The target is the tRNA threonylcarbamoyladenosine biosynthesis protein TsaE from Carboxydocella.

Target sequence: MWQIVSNSPETTALLGEWLGQAAEAGLIVFLQGDLGAGKTHFAQGVARGLGITEPVNSPTFTIINEYRGRLPFYHMDLYRLTEPEEGLMLGIEEYWYGDGVSLVEWPERLEEYWPTHFLQVEIQYGTEENQRYITVTAFGALPARVLACWRQKGEEHGFTGN

Starting minibinder: LKVSNIEVESKEIDSGKVTVLKPSDVTITILKETEKKALLEIEFHGTKFPKAFKYMKRIKLIVPVTGKLQRQTIEWRNNN

Predicted complex (target, then binder):
Amino acid sequence: MWQIVSNSPETTALLGEWLGQAAEAGLIVFLQGDLGAGKTHFAQGVARGLGITEPVNSPTFTIINEYRGRLPFYHMDLYRLTEPEEGLMLGIEEYWYGDGVSLVEWPERLEEYWPTHFLQVEIQYGTEENQRYITVTAFGALPARVLACWRQKGEEHGFTGN
Amino acid sequence: LKVSNIEVESKEIDSGKVTVLKPSDVTITILKETEKKALLEIEFHGTKFPKAFKYMKRIKLIVPVTGKLQRQTIEWRNNN
Repeated sequence: MWQIVSNSPETTALLGEWLGQAAEAGLIVFLQGDLGAGKTHFAQGVARGLGITEPVNSPTFTIINEYRGRLPFYHMDLYRLTEPEEGLMLGIEEYWYGDGVSLVEWPERLEEYWPTHFLQVEIQYGTEENQRYITVTAFGALPARVLACWRQKGEEHGFTGN
Repeated sequence: LKVSNIEVESKEIDSGKVTVLKPSDVTITILKETEKKALLEIEFHGTKFPKAFKYMKRIKLIVPVTGKLQRQTIEWRNNN
């Protein structure tokens, strides 16, 4: 588990960028947090870390947006799913067990279909206006390896956690 | 009823600029269809798109089955 304090949207995006640089094929990232917590800034960072220089917007309307950077990048927002069958209809497991990097917002909508391997990133409001608490937990060998690399990049830039 | 007559446009959120994508710019596939819902796949042919779609290759979305013209708007925001 890695816990980080971010004091600006720019820092939140930078943390995302370091994750994108550390990412490996097959990585699944579950991105949790309230509306406005900074998930979009983080997602834009991840895309930049994968070499995707165009804007990455929330796919809430389109559910799944597929990009090709250094790796295939699958940006998903499950907020509008009303039934688990829609996840199956979308073929979401083909993304999760595929060859790209999946970034999944509102993964709770499909909790009964969660894989056993993923990186959980939770962004919460801090005590100050632009402050965010970011909690990262890895489940499985590949996510743990990516977390170790990601954490090392953060520590090299002065981000030490517990 | 079936999903028919699908048009695709892009909208830059901050400017409100709308660009209607030509049929040659996209491939639209109906992957699954029920009486009420359809899963659409829209593939972008990147060399002919505005720079904002250089890396986005494909989207998937669920739309209602209405039997009417359906305009699908893909919104994006310029990050500088």

All structures and outcomes here are computed, so real binding may differ.

## Candidate 1

With K60->E and E75->S, the binder is far less likely to bind, by the model. Binder K60 pairs its backbone with target I64 and hydrogen-bonds to target Y95, while E75 makes a backbone hydrogen bond with target N57. The variant cannot be placed reliably, and neither swap can be blamed alone.

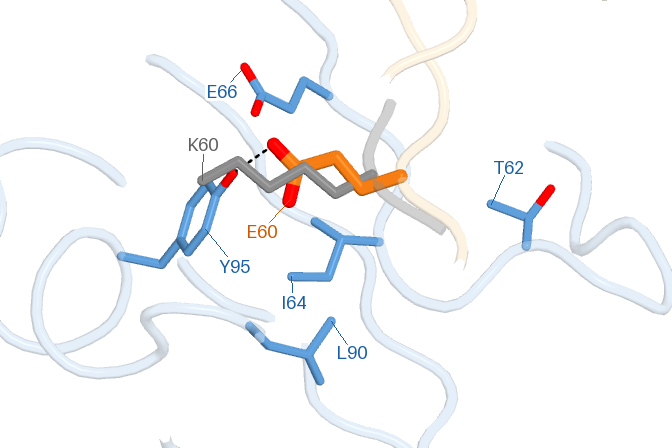
K60->E near target I64, E66 and Y95, with the old side chain gray, the new one orange and target residues blue. Only one of the repeated predictions is pictured each time, with dashes for its possible hydrogen bonds; the text follows the consensus of the predictions, so the two can differ.

## Candidate 2

R58->E, L61->N and E75->D make predicted binding much less likely. Binder R58 forms a salt bridge with target E66, and L61 rests against target T62. No dependable pose emerges, but facing an acid with another acid and making a nonpolar contact polar are both plausible liabilities.

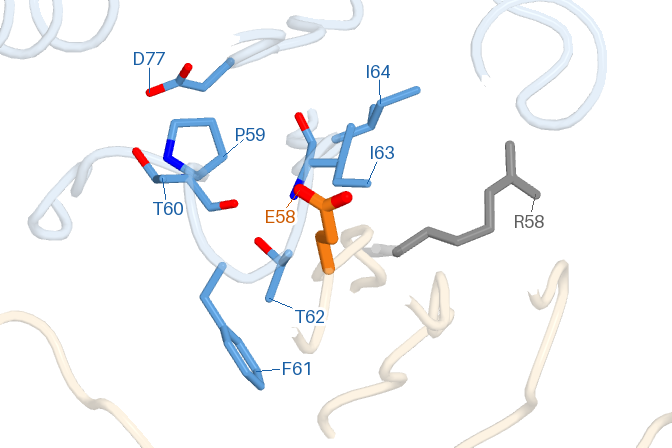
R58->E, overlaid on the earlier pose, with target F61, T62 and I64.

## Candidate 3

K57->E, R58->S and I62->R sharply lower the modelled chance of binding. Binder K57 and R58 run alongside target E66, and I62 meets target I63, E86 and L90. The docking becomes uncertain, perhaps because positive charge is lost beside the glutamate or introduced among hydrophobic residues.

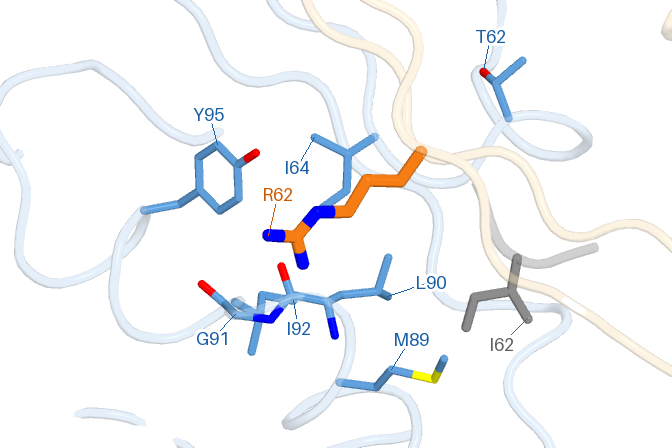
I62->R, overlaid on the earlier pose, with target M89, L90 and Y95.

## Candidate 4

S10->V leaves the binder more likely to bind, by the model, and this becomes the parent sequence. Neither residue touches the target consistently. Valine suits a β-strand, so it may steady the binder's fold. Elsewhere, binder K60 gains a salt bridge to target E66, and I62 reaches target M89.

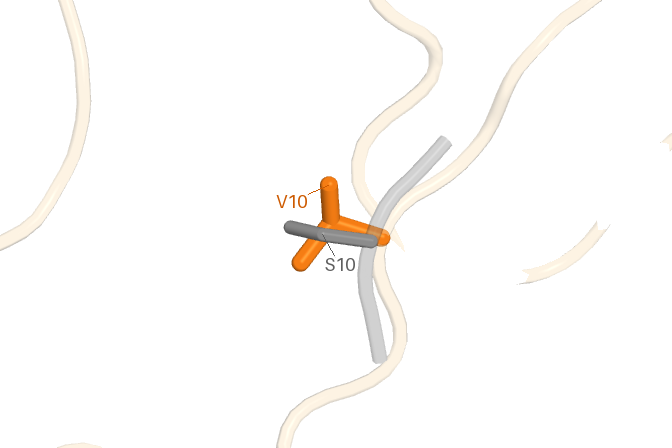
S10->V, with no target residue close enough to draw.

## Candidate 5

M56->L with L61->M raises the predicted likelihood of binding, and both are carried forward. In its loop, binder L56 keeps methionine's contacts with target E54, N65 and Y67. M61 still lies against target T62, though without leucine's backbone pairing. Such similar contacts explain little, and either swap could be responsible.

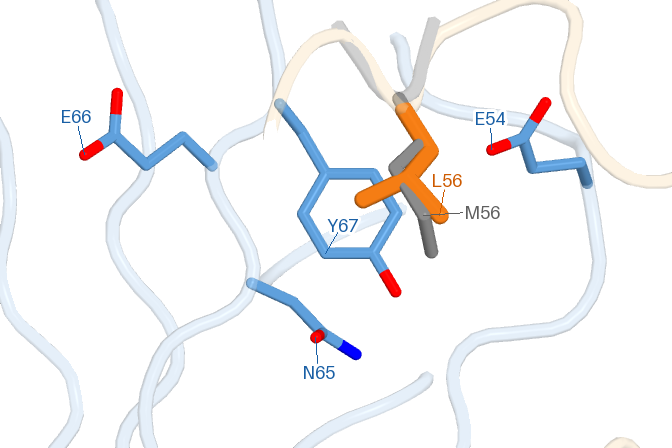
M56->L beside target E54, N65 and Y67.

## Candidate 6

After L39->V, the model finds binding about as likely as before, so the parent sequence stays. The shorter side chain still covers target M89 and L90, suggesting that valine is large enough here. Binder K32 loses its hydrogen bonds to the target backbone at no evident net cost.

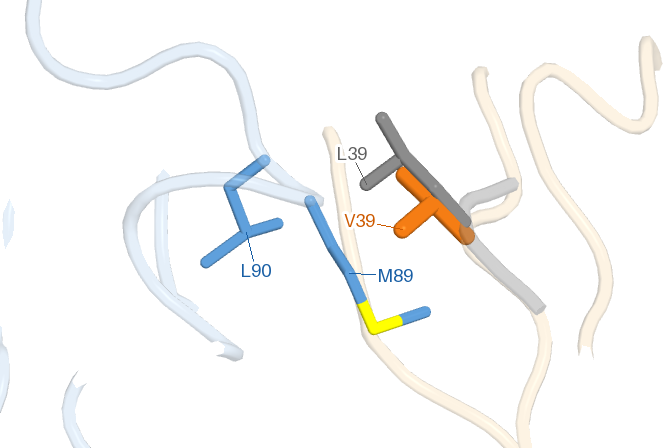
L39->V next to target M89 and L90.

## Candidate 7

L56->Q makes the binder far less likely to bind in the prediction. Glutamine still touches target Y67, but trades leucine's packing against target N65 for a hydrogen bond and loses the backbone bond to target E54. Since methionine also serves here, the site probably prefers nonpolar bulk.

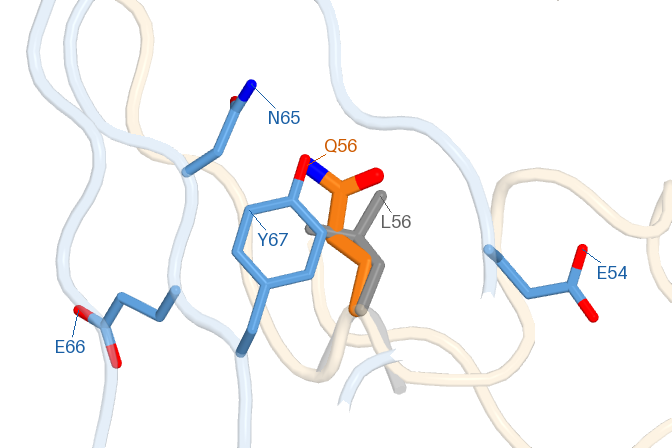
L56->Q among target E54, N65 and Y67.

## Candidate 8

I59->M, L69->K and Q72->F leave the modelled chance of binding essentially unchanged, and none is kept. Methionine takes over isoleucine's contacts with target T62 and N65. Binder positions 69 and 72 make no lasting contact before or after, which fits the outcome.

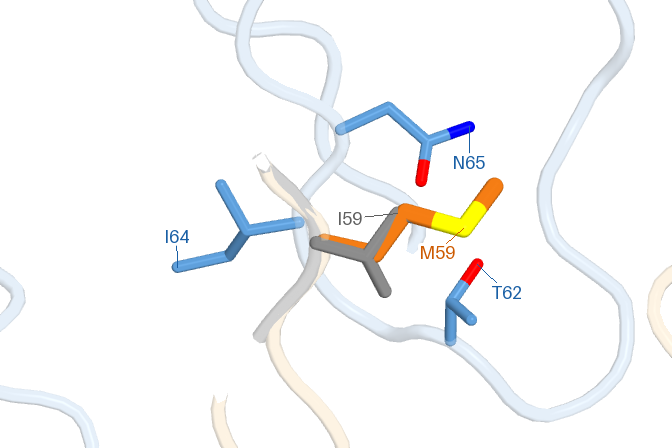
I59->M alongside target T62, I64 and N65.

## Candidate 9

With K32->D, binding is less likely, by the model. Aspartate still touches target M89 but cannot donate lysine's hydrogen bonds to the backbone of target L88 and M89. Candidate 6 tolerated losing those bonds, so the added negative charge near an acidic target surface may matter more.

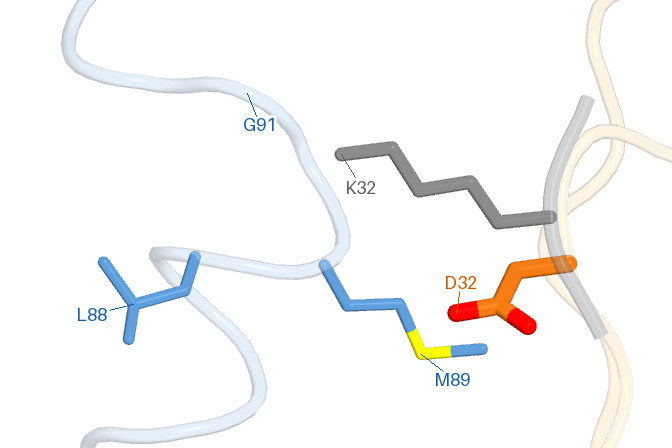
K32->D near target L88, M89 and G91.

## Candidate 10

Combining I59->Y, E75->V and N79->P makes binding far less likely in the model. Tyrosine keeps the contacts with target T62 and N65. Binder V75 only grazes target F61, where glutamate had packed, and P79 moves to target P55, giving up asparagine's hydrogen bond to target N57. Any of these swaps could contribute.

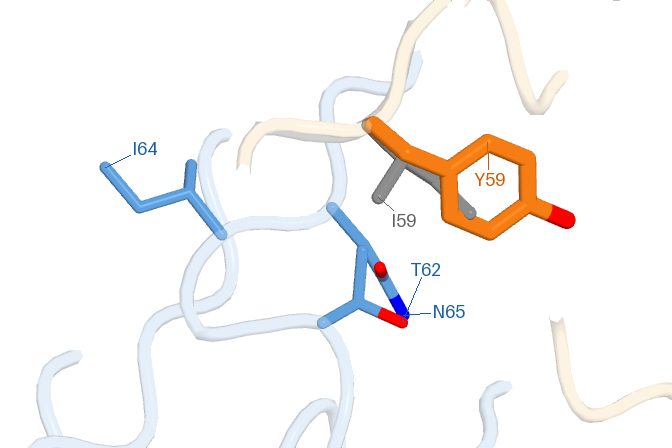
I59->Y against target T62, I64 and N65.

## Candidate 11

F49->L is neither more nor less likely to bind, by the model, and is not adopted. Neither side chain in this binder loop engages the target steadily. Nearby, binder residues 53 to 55 lose backbone hydrogen bonds to target E54 while Y55 gains a bond to target T53, an apparently even exchange.

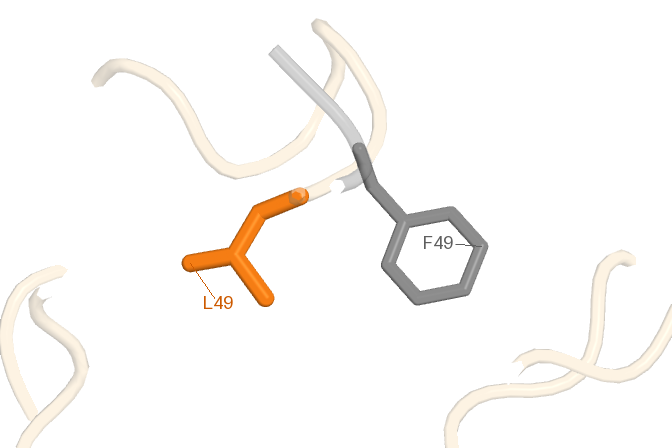
F49->L, with no target residue within drawing range.

## Candidate 12

The predicted chance of binding falls with R58->H and R77->W. Histidine keeps the backbone pairing with target E66 and hydrogen-bonds to it, but is mostly uncharged and so may complement the acid less well. Binder W77 leans on target P55 and N57, losing the backbone hydrogen bond to the latter. Their effects cannot be separated.

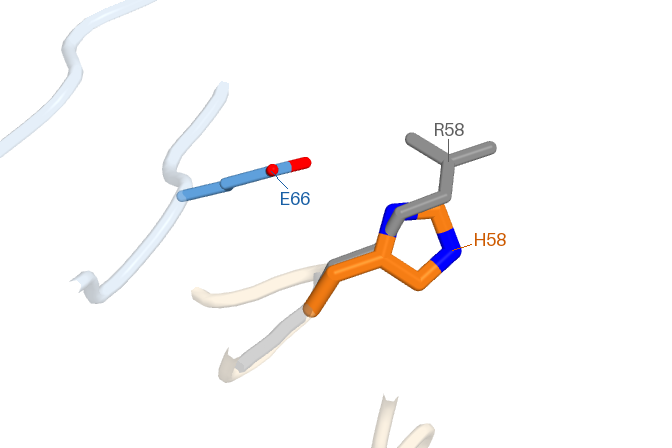
R58->H facing target E66.

## Candidate 13

L39->V, I59->M and W76->Y together are more likely to bind, by the model, and enter the parent sequence. Binder V39 keeps target M89 but leaves L90, and M59 shifts from target T62 toward S58 and P59 while retaining N65. Y76 only brushes target V56, whereas tryptophan lay against target P55.

The binder's loop also resettles, with L56 reaching target V56 and R68. The first two swaps appeared in earlier neutral candidates, which hints at W76->Y or the combination without isolating either.

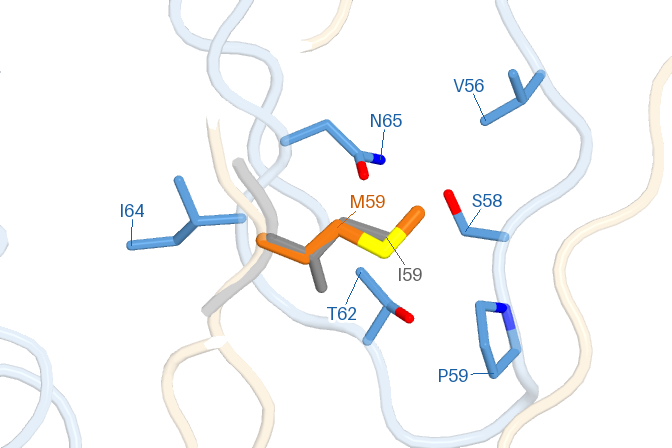
I59->M with target V56, S58, P59 and N65.

## Candidate 14

Q72->F on its own is much less likely to bind, the model predicts. Binder Q72 now rests against target P59, but phenylalanine meets target F61 instead, and binder L56 loses its new contacts. The same swap seemed harmless in candidate 8, when this position was clear of the target, so the ring probably disturbs the newer fit.

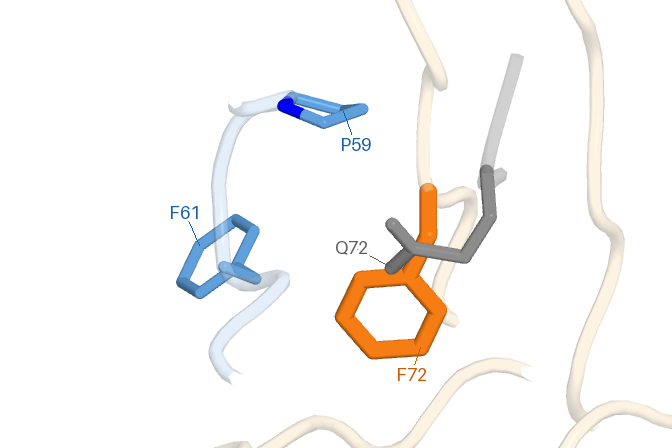
Q72->F beside target P59 and F61.

## Candidate 15

For D14->E, K32->D and Q72->F, the computed likelihood of binding drops steeply. Binder position 14 stays away from the target, D32 nearly loses target M89, and F72 leaves target P59 for a glancing contact with F61. The last two swaps have each been unfavorable alone.

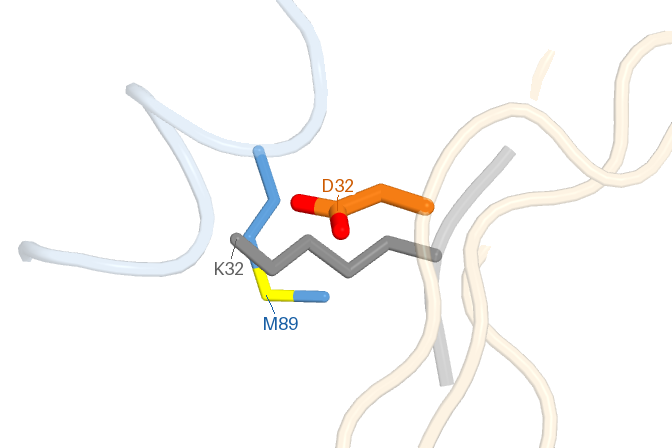
K32->D next to target M89.

## Candidate 16

D14->E with L69->K is less likely to bind, by the model. Neither binder position contacts the target steadily, before or after. Binder L56 again lets go of target V56 and R68, but the contacts do not show why.

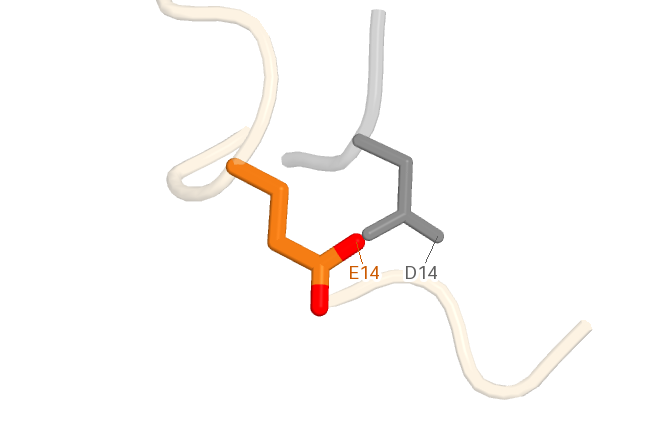
D14->E, with no target residue near enough to show.

## What the target wants

The best design is candidate 13, which carries S10->V, L39->V, M56->L, I59->M, L61->M and W76->Y. By the model, it is far more likely to bind than the starting minibinder, and its interface is confidently predicted.

Final sequence: LKVSNIEVEVKEIDSGKVTVLKPSDVTITILKETEKKAVLEIEFHGTKFPKAFKYLKRMKMIVPVTGKLQRQTIEYRNNN

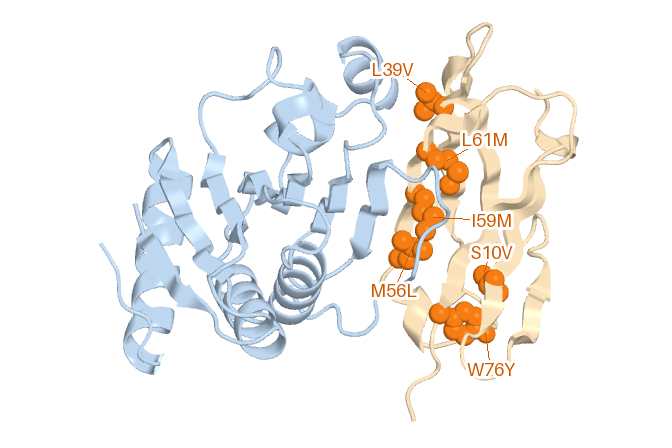
The final complex, with the target pale blue, the binder pale orange and side chains that differ from the start as orange spheres.

The predictions favor a binder strand, residues 57 to 62, whose backbone pairs with the target from F61 to E66. They favor basic side chains along this acidic surface: binder R58 at target E66, K37 at target E86, and K60 reaching target L90 and Y95. Binder E75 adds hydrogen bonds to target N57.

Nonpolar side chains carry much of the rest. Binder L56 fits against target V56 and Y67, M59 and M61 gather around target P59, and V39 and I62 cover target M89 and L90.

The clearest things to avoid, by the model, are glutamine at binder position 56, aspartate at 32, and phenylalanine at 72 once that position meets the target. Removing positive charge from 57, 58 or 60 also looks risky, though it was only tried alongside other swaps.